# Shaping a nanobody against a bacterial thioredoxin family protein

Our target is a thioredoxin family protein from Burkholderiales. The site lies around its Trp-Cys-Glu-Pro-Cys motif and the neighbouring loops, where aromatic side chains, charged groups and exposed backbone sit close together.

Here is the target: MPPSRRQFSAALGLAAVGLTAGVPGPASAQVQVRPWPADRPTPPLALRDLQGRTVALAPFRGKVMVLNFWASWCEPCVAEMPSLLRLAERGAAQGLAVLAVNYQEGDAKIRSFLDTVLGEVPDALPVLLDRDGAAARAWTPRVFPSTVLIDRNGRPHTTVVGELDWTGAKADTLLAPLLAAAPR

And here is the starting nanobody: QVQLQESGGGLVAAGGSLRLSCAASGNISNIYMMGWYRQAPGKERELVASITRGGNARYADSVKGRFTISRDNAKNTVYLAMASLKPEDTAVYYCAARRRSSTGAIGLDAEYYDYWGQGTQVTVSS

Here is the predicted structure of the unmutated complex.
């Protein structure tokens, strides 16, 4: 029997493939995107705004809603707020509304804070008062900022946990399918 | 590793005042928020006050108007000025600190604090 043993070594070309697939992204750029569970009911929302008017979800049917939870002591909440205002302003013509729910702070503190960060208390970004924290408990994992994206039928679709640039590509990717959907 | 050292506790008559201090040392470069929690016997630990590195303060409703939290960033120290003390303020007071998270997010509850001091007793006699 002839000994025909050819050892074929292709080892060097294979070693590089697996190493680049595991590189983690930058530590400061990570948000968590969580689907709203299909079997979880929509929590109620009925909160007063800074003008004392009660705001609920039902009048926003037909619009995509961005429900943001924040506090002035939450530095990442503060960091994203200018982009959240810009989203609210540009999105109005596209059937998008943004509501900013403040966690357990008083009217005077909220107004002073908004004047400092945004230069005004803006009409385009209504601020709602979660004085007892019940809305944060029902709508968020108790981590701020938390932002719930609500479809045109008033159904919560996605929770975004952490700081985001709401004028950036990630926000566009999250919102585009909701904005493209027709109201029912 | 971060160490938190409380001081300034003690016995005080109702209506009196105390000032607690908490000095942070060790690997403190990423500490974002520091604060005070308290625990009375048989009760759960509750927030008293917290303050960001930028000076934004948060207070429990039970202490608003009576307690003031402040921060000296050069000394890495937070203070709790407690005035108009009541017997129900009697508790062990714990300093707590947290780092910025990788998601740029802040948890609302005690479980999100990374470091805890050993506690200092405050006793308010009636």
């Amino acid at each position: 029997m002839p000994p025909s043993r050819r050892q074929f070594s292709a080892a060097l070309g294979l070693a590089a493939v697996g190493l680049t697939a595991g590189v983690p992204g930058p530590a400061s750029a990570q948000v968590q995107v969580r689907p709203w569970p299909a079997d979880r009911p929509t929590p109620p929302l009925a909160l007063r705004d800074l003008q004392g008017r009660t705001v609920a979800l039902a009048p926003f049917r037909g619009k995509v809603m961005v429900l943001n939870f924040w506090a002035s002591w939450c530095e990442p909440c503060v960091a994203e707020m200018p982009s959240l205002l810009r989203l609210a302003e540009r999105g109005a013509a596209q059937g998008l509304a943004v509501l900013a729910v403040n966690y357990q702070e008083g009217d005077a503190k909220i107004r002073s804070f908004l004047d400092t960060v945004l230069g005004e208390v803006p009409d385009a970004l209504p601020v709602l008062l979660d004085r007892d924290g019940a809305a944060a408990r029902a709508w968020t994992p108790r981590v701020f900022p938390s932002t719930v994206l609500i479809d045109r039928n008033g159904r919560p679709h996605t929770t975004v946990v952490g700081e985001l640039d709401w004028t950036g590509a990630k926000a566009d990717t999250l919102l585009a399918p909701l904005l493209a959907a027709a109201p029912r | 590793q971060v160490q938190l050292q409380e001081s300034g506790g003690g016995l005080v008559a109702a209506g009196g005042s105390l000032r607690l201090s908490c000095a942070a040392s060790g690997n403190i470069s990423n500490i974002y928020m520091m604060g005070w929690y308290r625990q009375a016997p048989g009760k759960e630990r509750e927030l008293v006050a917290s303050i960001t590195r930028g000076g934004n303060a948060r207070y429990a409703d039970s202490v608003k108007g009576r307690f003031t939290i402040s921060r000296d960033n050069a000394k890495n120290t937070v203070y709790l000025a407690m005035a108009s003390l009541k017997p129900e303020d009697t508790a062990v007071y714990y300093c707590a600190a947290r780092r910025r998270s990788s998601t740029g997010a802040i948890g609302l509850d005690a479980e999100y604090y990374d470091y805890w001091g050993q506690g200092t007793q405050v006793t308010v006699s009636s």

All the structures and binding outcomes we discuss are computational estimates, and none has been measured. Numbering runs sequentially along each chain and follows no antibody scheme. Each variant is built on the running best and compared with it.

## CDR3 and CDR1 around the target's Trp73

We begin with L108Q in CDR3, and the result is a large predicted loss. The binder's Leu108 nestles among the target's Trp73, Tyr103, Arg142 and Phe144, while its backbone hydrogen-bonds to that of Arg142. With glutamine, no reliable complex emerges. A polar amide is probably a poor match for this largely aromatic pocket.

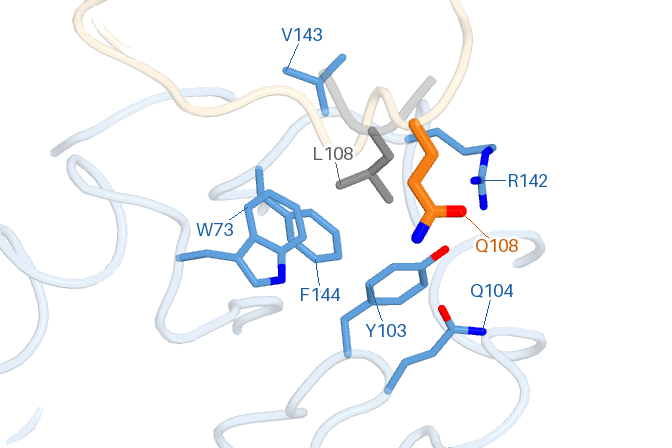
L108Q is overlaid on the earlier pose, with the old side chain gray, the new one orange, and target residues including Trp73, Tyr103 and Phe144 blue. Throughout, dashed lines are the polar contacts of just the one model drawn; the text follows the consensus of the predictions, so the two can differ.

Next we combine Y32V and M33Y in CDR1 with D109Q and Y112Q in CDR3, a set expected to reduce affinity sharply. In the starting binder, Tyr32 hydrogen-bonds to the target backbone at Trp73 and Glu75, and Met33 grazes Trp73. Its Asp109 forms a salt bridge with target Arg142, and its Tyr112 rests on target Val143. The variant cannot be placed with confidence, and we cannot single out a culprit.

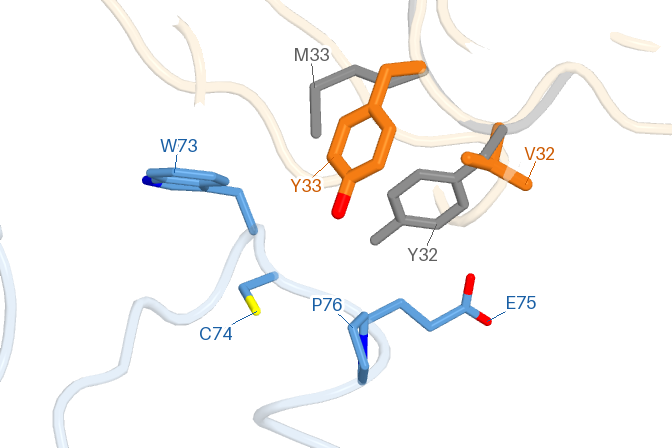
Y32V and M33Y are overlaid on the earlier pose beside target Trp73, Cys74, Glu75 and Pro76.

G104L, in CDR3, is predicted to be very harmful. The binder's Gly104 makes a main-chain hydrogen bond with target Glu163, and the leucine version finds no convincing fit. Glycine needs little room and adopts backbone angles that other residues resist, so either property could matter here.

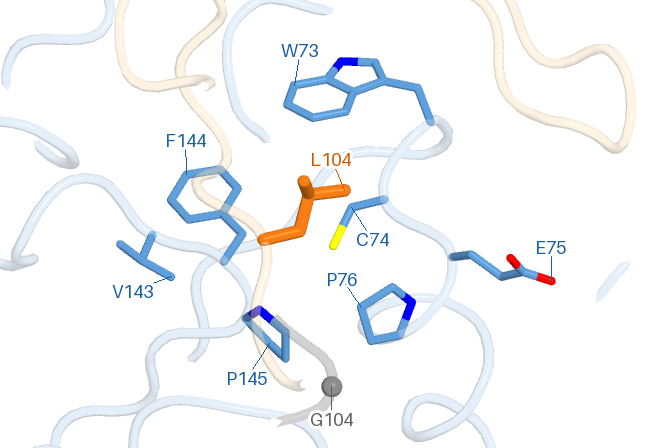
G104L is overlaid on the earlier pose with target Pro76, Val143, Phe144 and Pro145.

For M33F in CDR1, the predicted effect is strongly negative. The binder's methionine only brushes target Trp73, so its contacts do not explain why the complex becomes uncertain. Perhaps a rigid ring disturbs the nanobody's own loop packing.

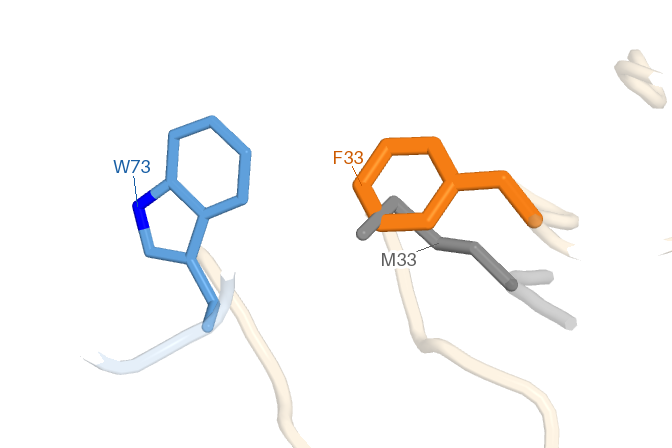
M33F is shown beside target Trp73.

What about G104S? It is expected to hurt badly. Serine has the backbone groups to bond with target Glu163 as glycine does, yet no dependable binding mode appears. Since small and large replacements both fare poorly, we infer that the loop needs glycine's flexibility or its lack of a side chain.

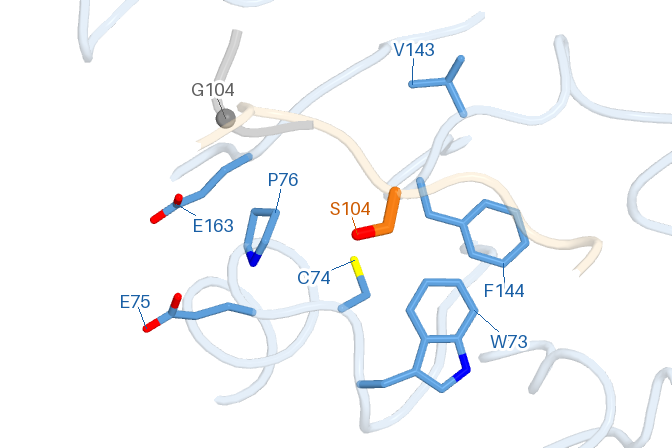
G104S is overlaid on the earlier pose with target Val143, Phe144 and Glu163.

L108F brings a large predicted loss. Phenylalanine keeps the hydrophobic character that leucine offers to target Trp73, Tyr103 and Phe144, but the binder's placement is no longer trustworthy. Taken with the glutamine result, this suggests that the pocket selects for shape as well as greasiness.

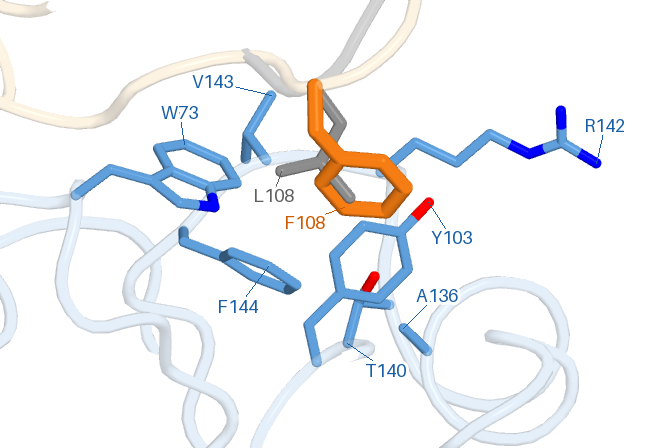
L108F is shown among target Trp73, Tyr103, Arg142 and Phe144.

## CDR2 and the target's Glu75

Moving to CDR2, we try N56S, which is predicted to be helpful. The binder's Asn56 lies against target Trp73 and hydrogen-bonds to the backbone of target Ser72. Serine keeps the Trp73 contact but bonds to target Glu75 instead, and packs against it too.

The whole binder shifts: its Thr52 now packs against Glu75, its Tyr32 trades packing there for a hydrogen bond, and its Tyr112 bonds to the backbone of target Pro141. The link from binder Gly104 to target Glu163 is lost. A short hydroxyl side chain plausibly lets the loop settle around the carboxylate. We carry N56S forward.

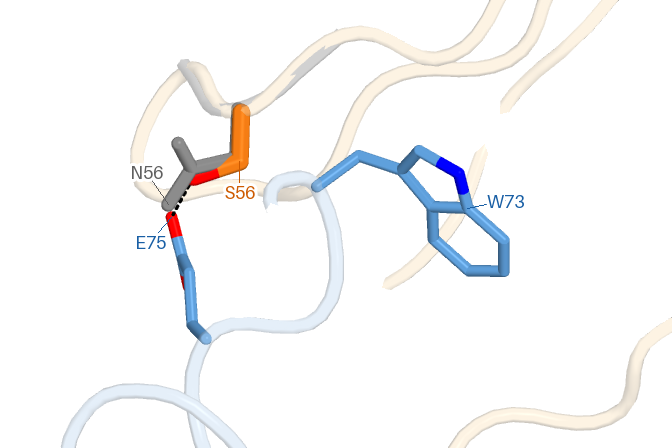
N56S is shown with target Trp73 and Glu75, the old binder overlaid on the new pose.

Now take T52F and G54H in CDR2 with R100L and G107A in CDR3. Together they are expected to reduce affinity greatly. Phenylalanine removes the hydroxyl of binder Thr52, a hydrogen-bond partner of target Glu75. Beforehand, the binder's two glycines only skim the target, and its Arg100 has no persistent contact. Crowding near Glu75 is a reasonable guess, but the variant has no credible structure to check.

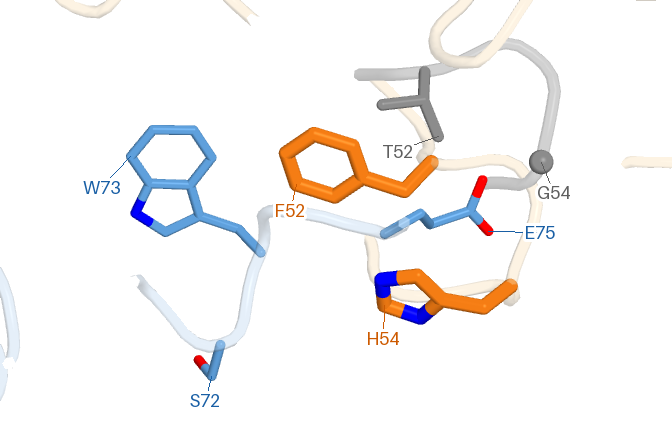
T52F and G54H are shown near target Ser72, Trp73 and Glu75.

## Along CDR3, from its base to the target's Phe144

At the base of CDR3, R98D gives a predicted gain and joins the running best. Neither arginine nor aspartate touches the target consistently, so contacts offer no explanation. Reversing the charge might alter the loop's shape or its longer-range electrostatics.

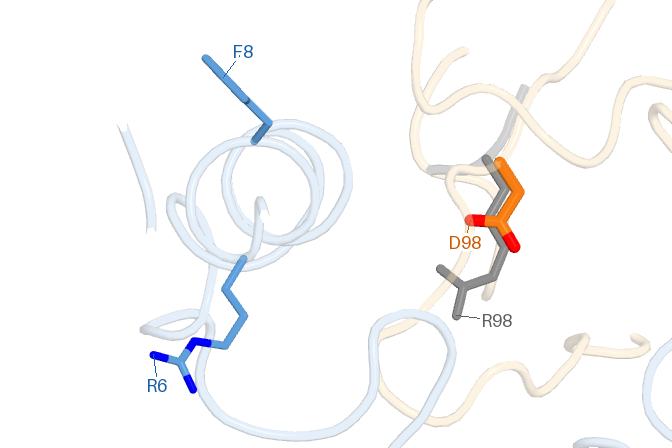
R98D is shown with target Arg6 and Phe8.

Further along, I106T has a strongly negative predicted effect. The binder's Ile106 covers target Cys74 and Pro76 and pairs its backbone with that of target Phe144. Threonine is similarly branched, but smaller and polar, and it leaves the complex unresolved. This patch appears to want a fuller hydrocarbon surface.

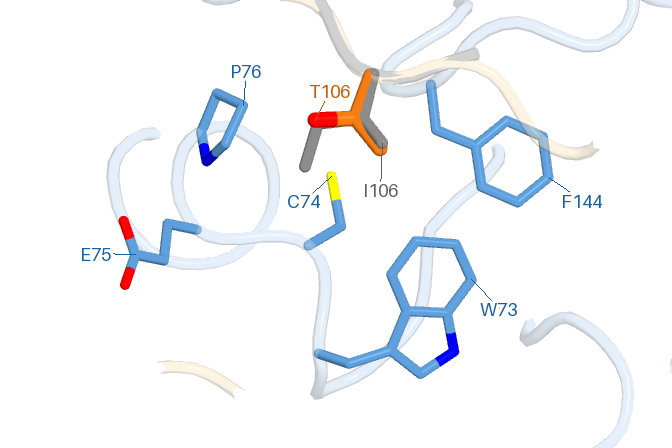
I106T is shown beside target Cys74, Pro76 and Phe144.

The combination of S56N, R58I, A105V and L108D is predicted to be very harmful. It undoes the serine substitution, replaces the binder's Arg58 against target Trp73, enlarges its lightly contacting Ala105, and puts a charge where its Leu108 fills the aromatic pocket. No reliable arrangement results. Burying aspartate is probably costly, although any of these substitutions may contribute.

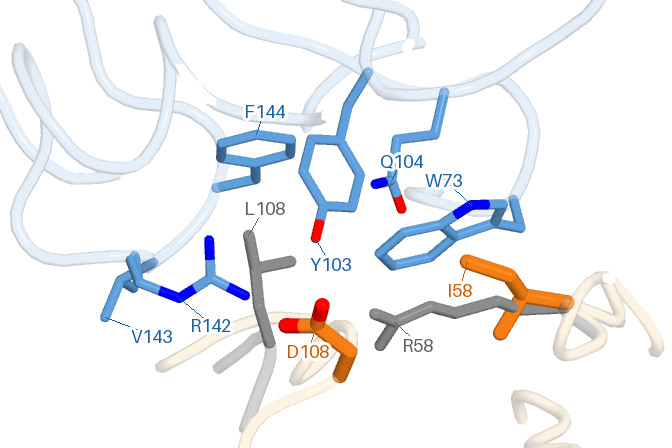
L108D and R58I are overlaid on the earlier pose with target Trp73, Tyr103, Arg142 and Phe144.

T103N, in CDR3, is predicted to be harmless, with no clear gain. The binder's Thr103 leans on target Gln30 and Gln32, whereas asparagine leans on target Val31 and makes a main-chain bond with target Glu163. Meanwhile, binder Ser102 loses its backbone bond to Gln30. The exchanges seem to cancel, and the running best keeps threonine.

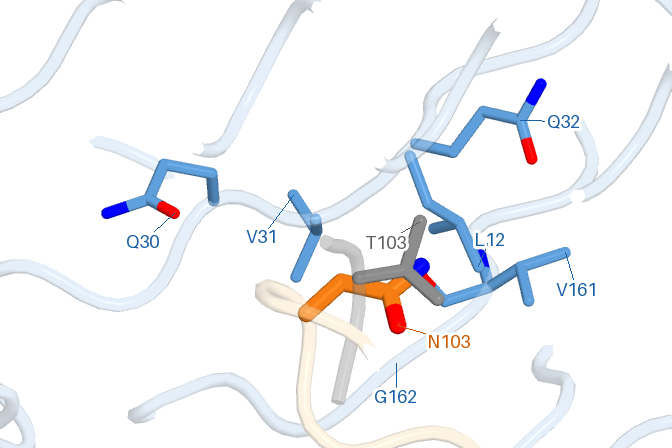
T103N is shown with target Gln30, Val31 and Gln32, the old binder overlaid on the new pose.

## CDR3 around the target's Arg142

Our next variant carries R99K, A105S, L108I and D109G, and it is expected to enhance affinity. The binder's Ile108 retains leucine's pocket contacts and backbone bond, consistent with a preference for an aliphatic side chain of this size. Its Ser105 touches the target only lightly, as alanine does, and its position 99 still has no lasting contact.

Glycine at binder position 109 gives up the salt bridge to target Arg142, but the pose shifts and binder Glu111 takes over that role. The binder's Tyr112 also packs against Arg142, and its Gly104 regains the bond to target Glu163, while its Ser102 loses the bond to target Gln30. The credit belongs to the group, and all four substitutions enter the running best.

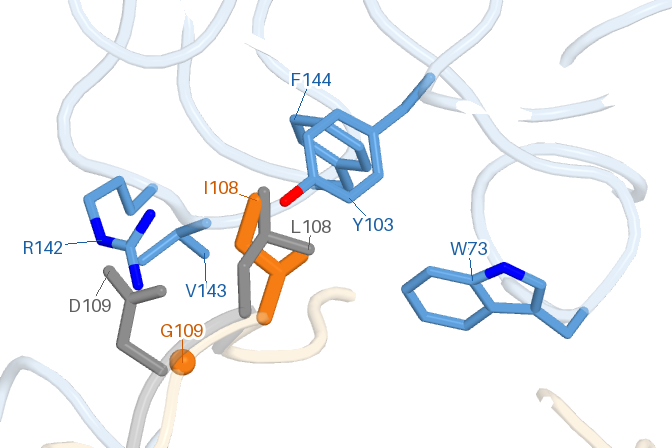
L108I and D109G are shown with target Trp73, Tyr103, Arg142 and Phe144.

With A57W in CDR2 and R100K, S102V and Y112W in CDR3, we see a large predicted loss. The binder's Tyr112 packs against target Pro2, Pro3, Arg142 and Val143. Tryptophan keeps Arg142 and the bond to target Pro141, and adds a bond to the Arg142 backbone, but exchanges the prolines and valine for target Phe8. The other substituted positions make little contact before or after. The altered packing may matter, though this variant does not isolate it.

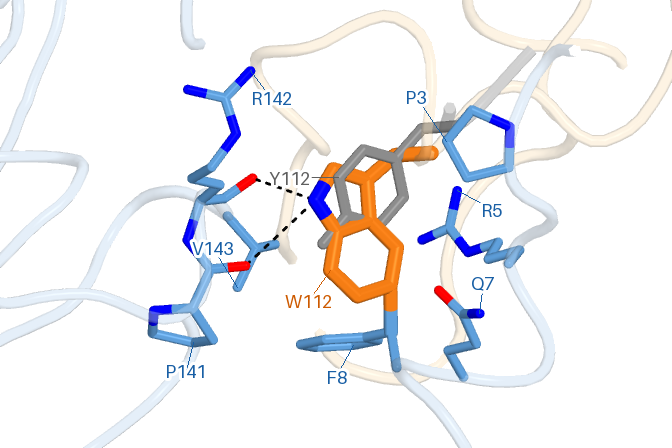
Y112W is shown with target Pro3, Phe8, Pro141, Arg142 and Val143.

Combining T52R, G104V, I108D and Y112W is expected to hurt severely. The binder loses a hydroxyl partner for target Glu75, the glycine beside target Glu163, its aliphatic pocket residue and the tyrosine against target Arg142. With no well-defined complex, we cannot apportion the damage.

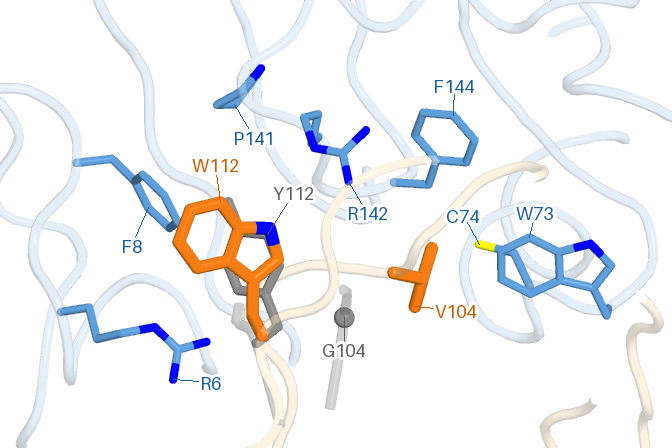
Y112W and G104V are overlaid on the earlier pose with target Phe8, Pro141, Arg142 and Phe144.

On its own, I108S has a strongly negative predicted effect. Isoleucine packs among target Trp73, Tyr103, Arg142 and Phe144, whereas the serine variant cannot be positioned reliably. Serine is probably too small and too polar to fill that space.

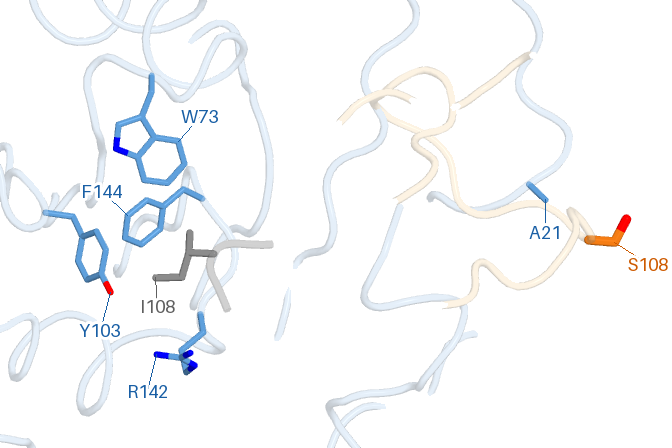
I108S is overlaid on the earlier pose among target Trp73, Tyr103, Arg142 and Phe144.

## The whole interface

The best design overall carries N56S, R98D, R99K, A105S, L108I and D109G. It shows a large predicted gain over the start, and its interface is modelled with confidence.

Here is its sequence: QVQLQESGGGLVAAGGSLRLSCAASGNISNIYMMGWYRQAPGKERELVASITRGGSARYADSVKGRFTISRDNAKNTVYLAMASLKPEDTAVYYCAADKRSSTGSIGIGAEYYDYWGQGTQVTVSS

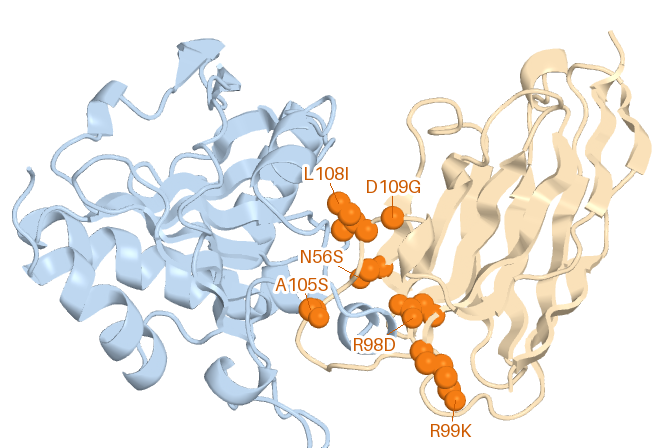
The whole final complex is shown with the target pale blue, the binder pale orange, and side chains that differ from the start as orange spheres.

So what does this target want? The predictions favor a CDR3 that pairs its backbone with the target's while presenting two aliphatic side chains: Ile106 over target Cys74 and Pro76, and isoleucine or leucine at 108 in the pocket beside target Trp73. They also favor glycine at binder position 104.

Around that core, they favor hydroxyl groups at binder positions 32, 52 and 56 to engage target Glu75, with binder Arg58 resting on Trp73. Target Arg142 is met by an acidic partner, here binder Glu111, with binder Tyr112 alongside. Aspartate is preferred to arginine at binder position 98, for reasons that remain unclear.

As for what to avoid in the binder, the predictions argue against polar or aromatic residues at 108, a smaller polar residue at 106, an added side chain at 104, and phenylalanine at 33.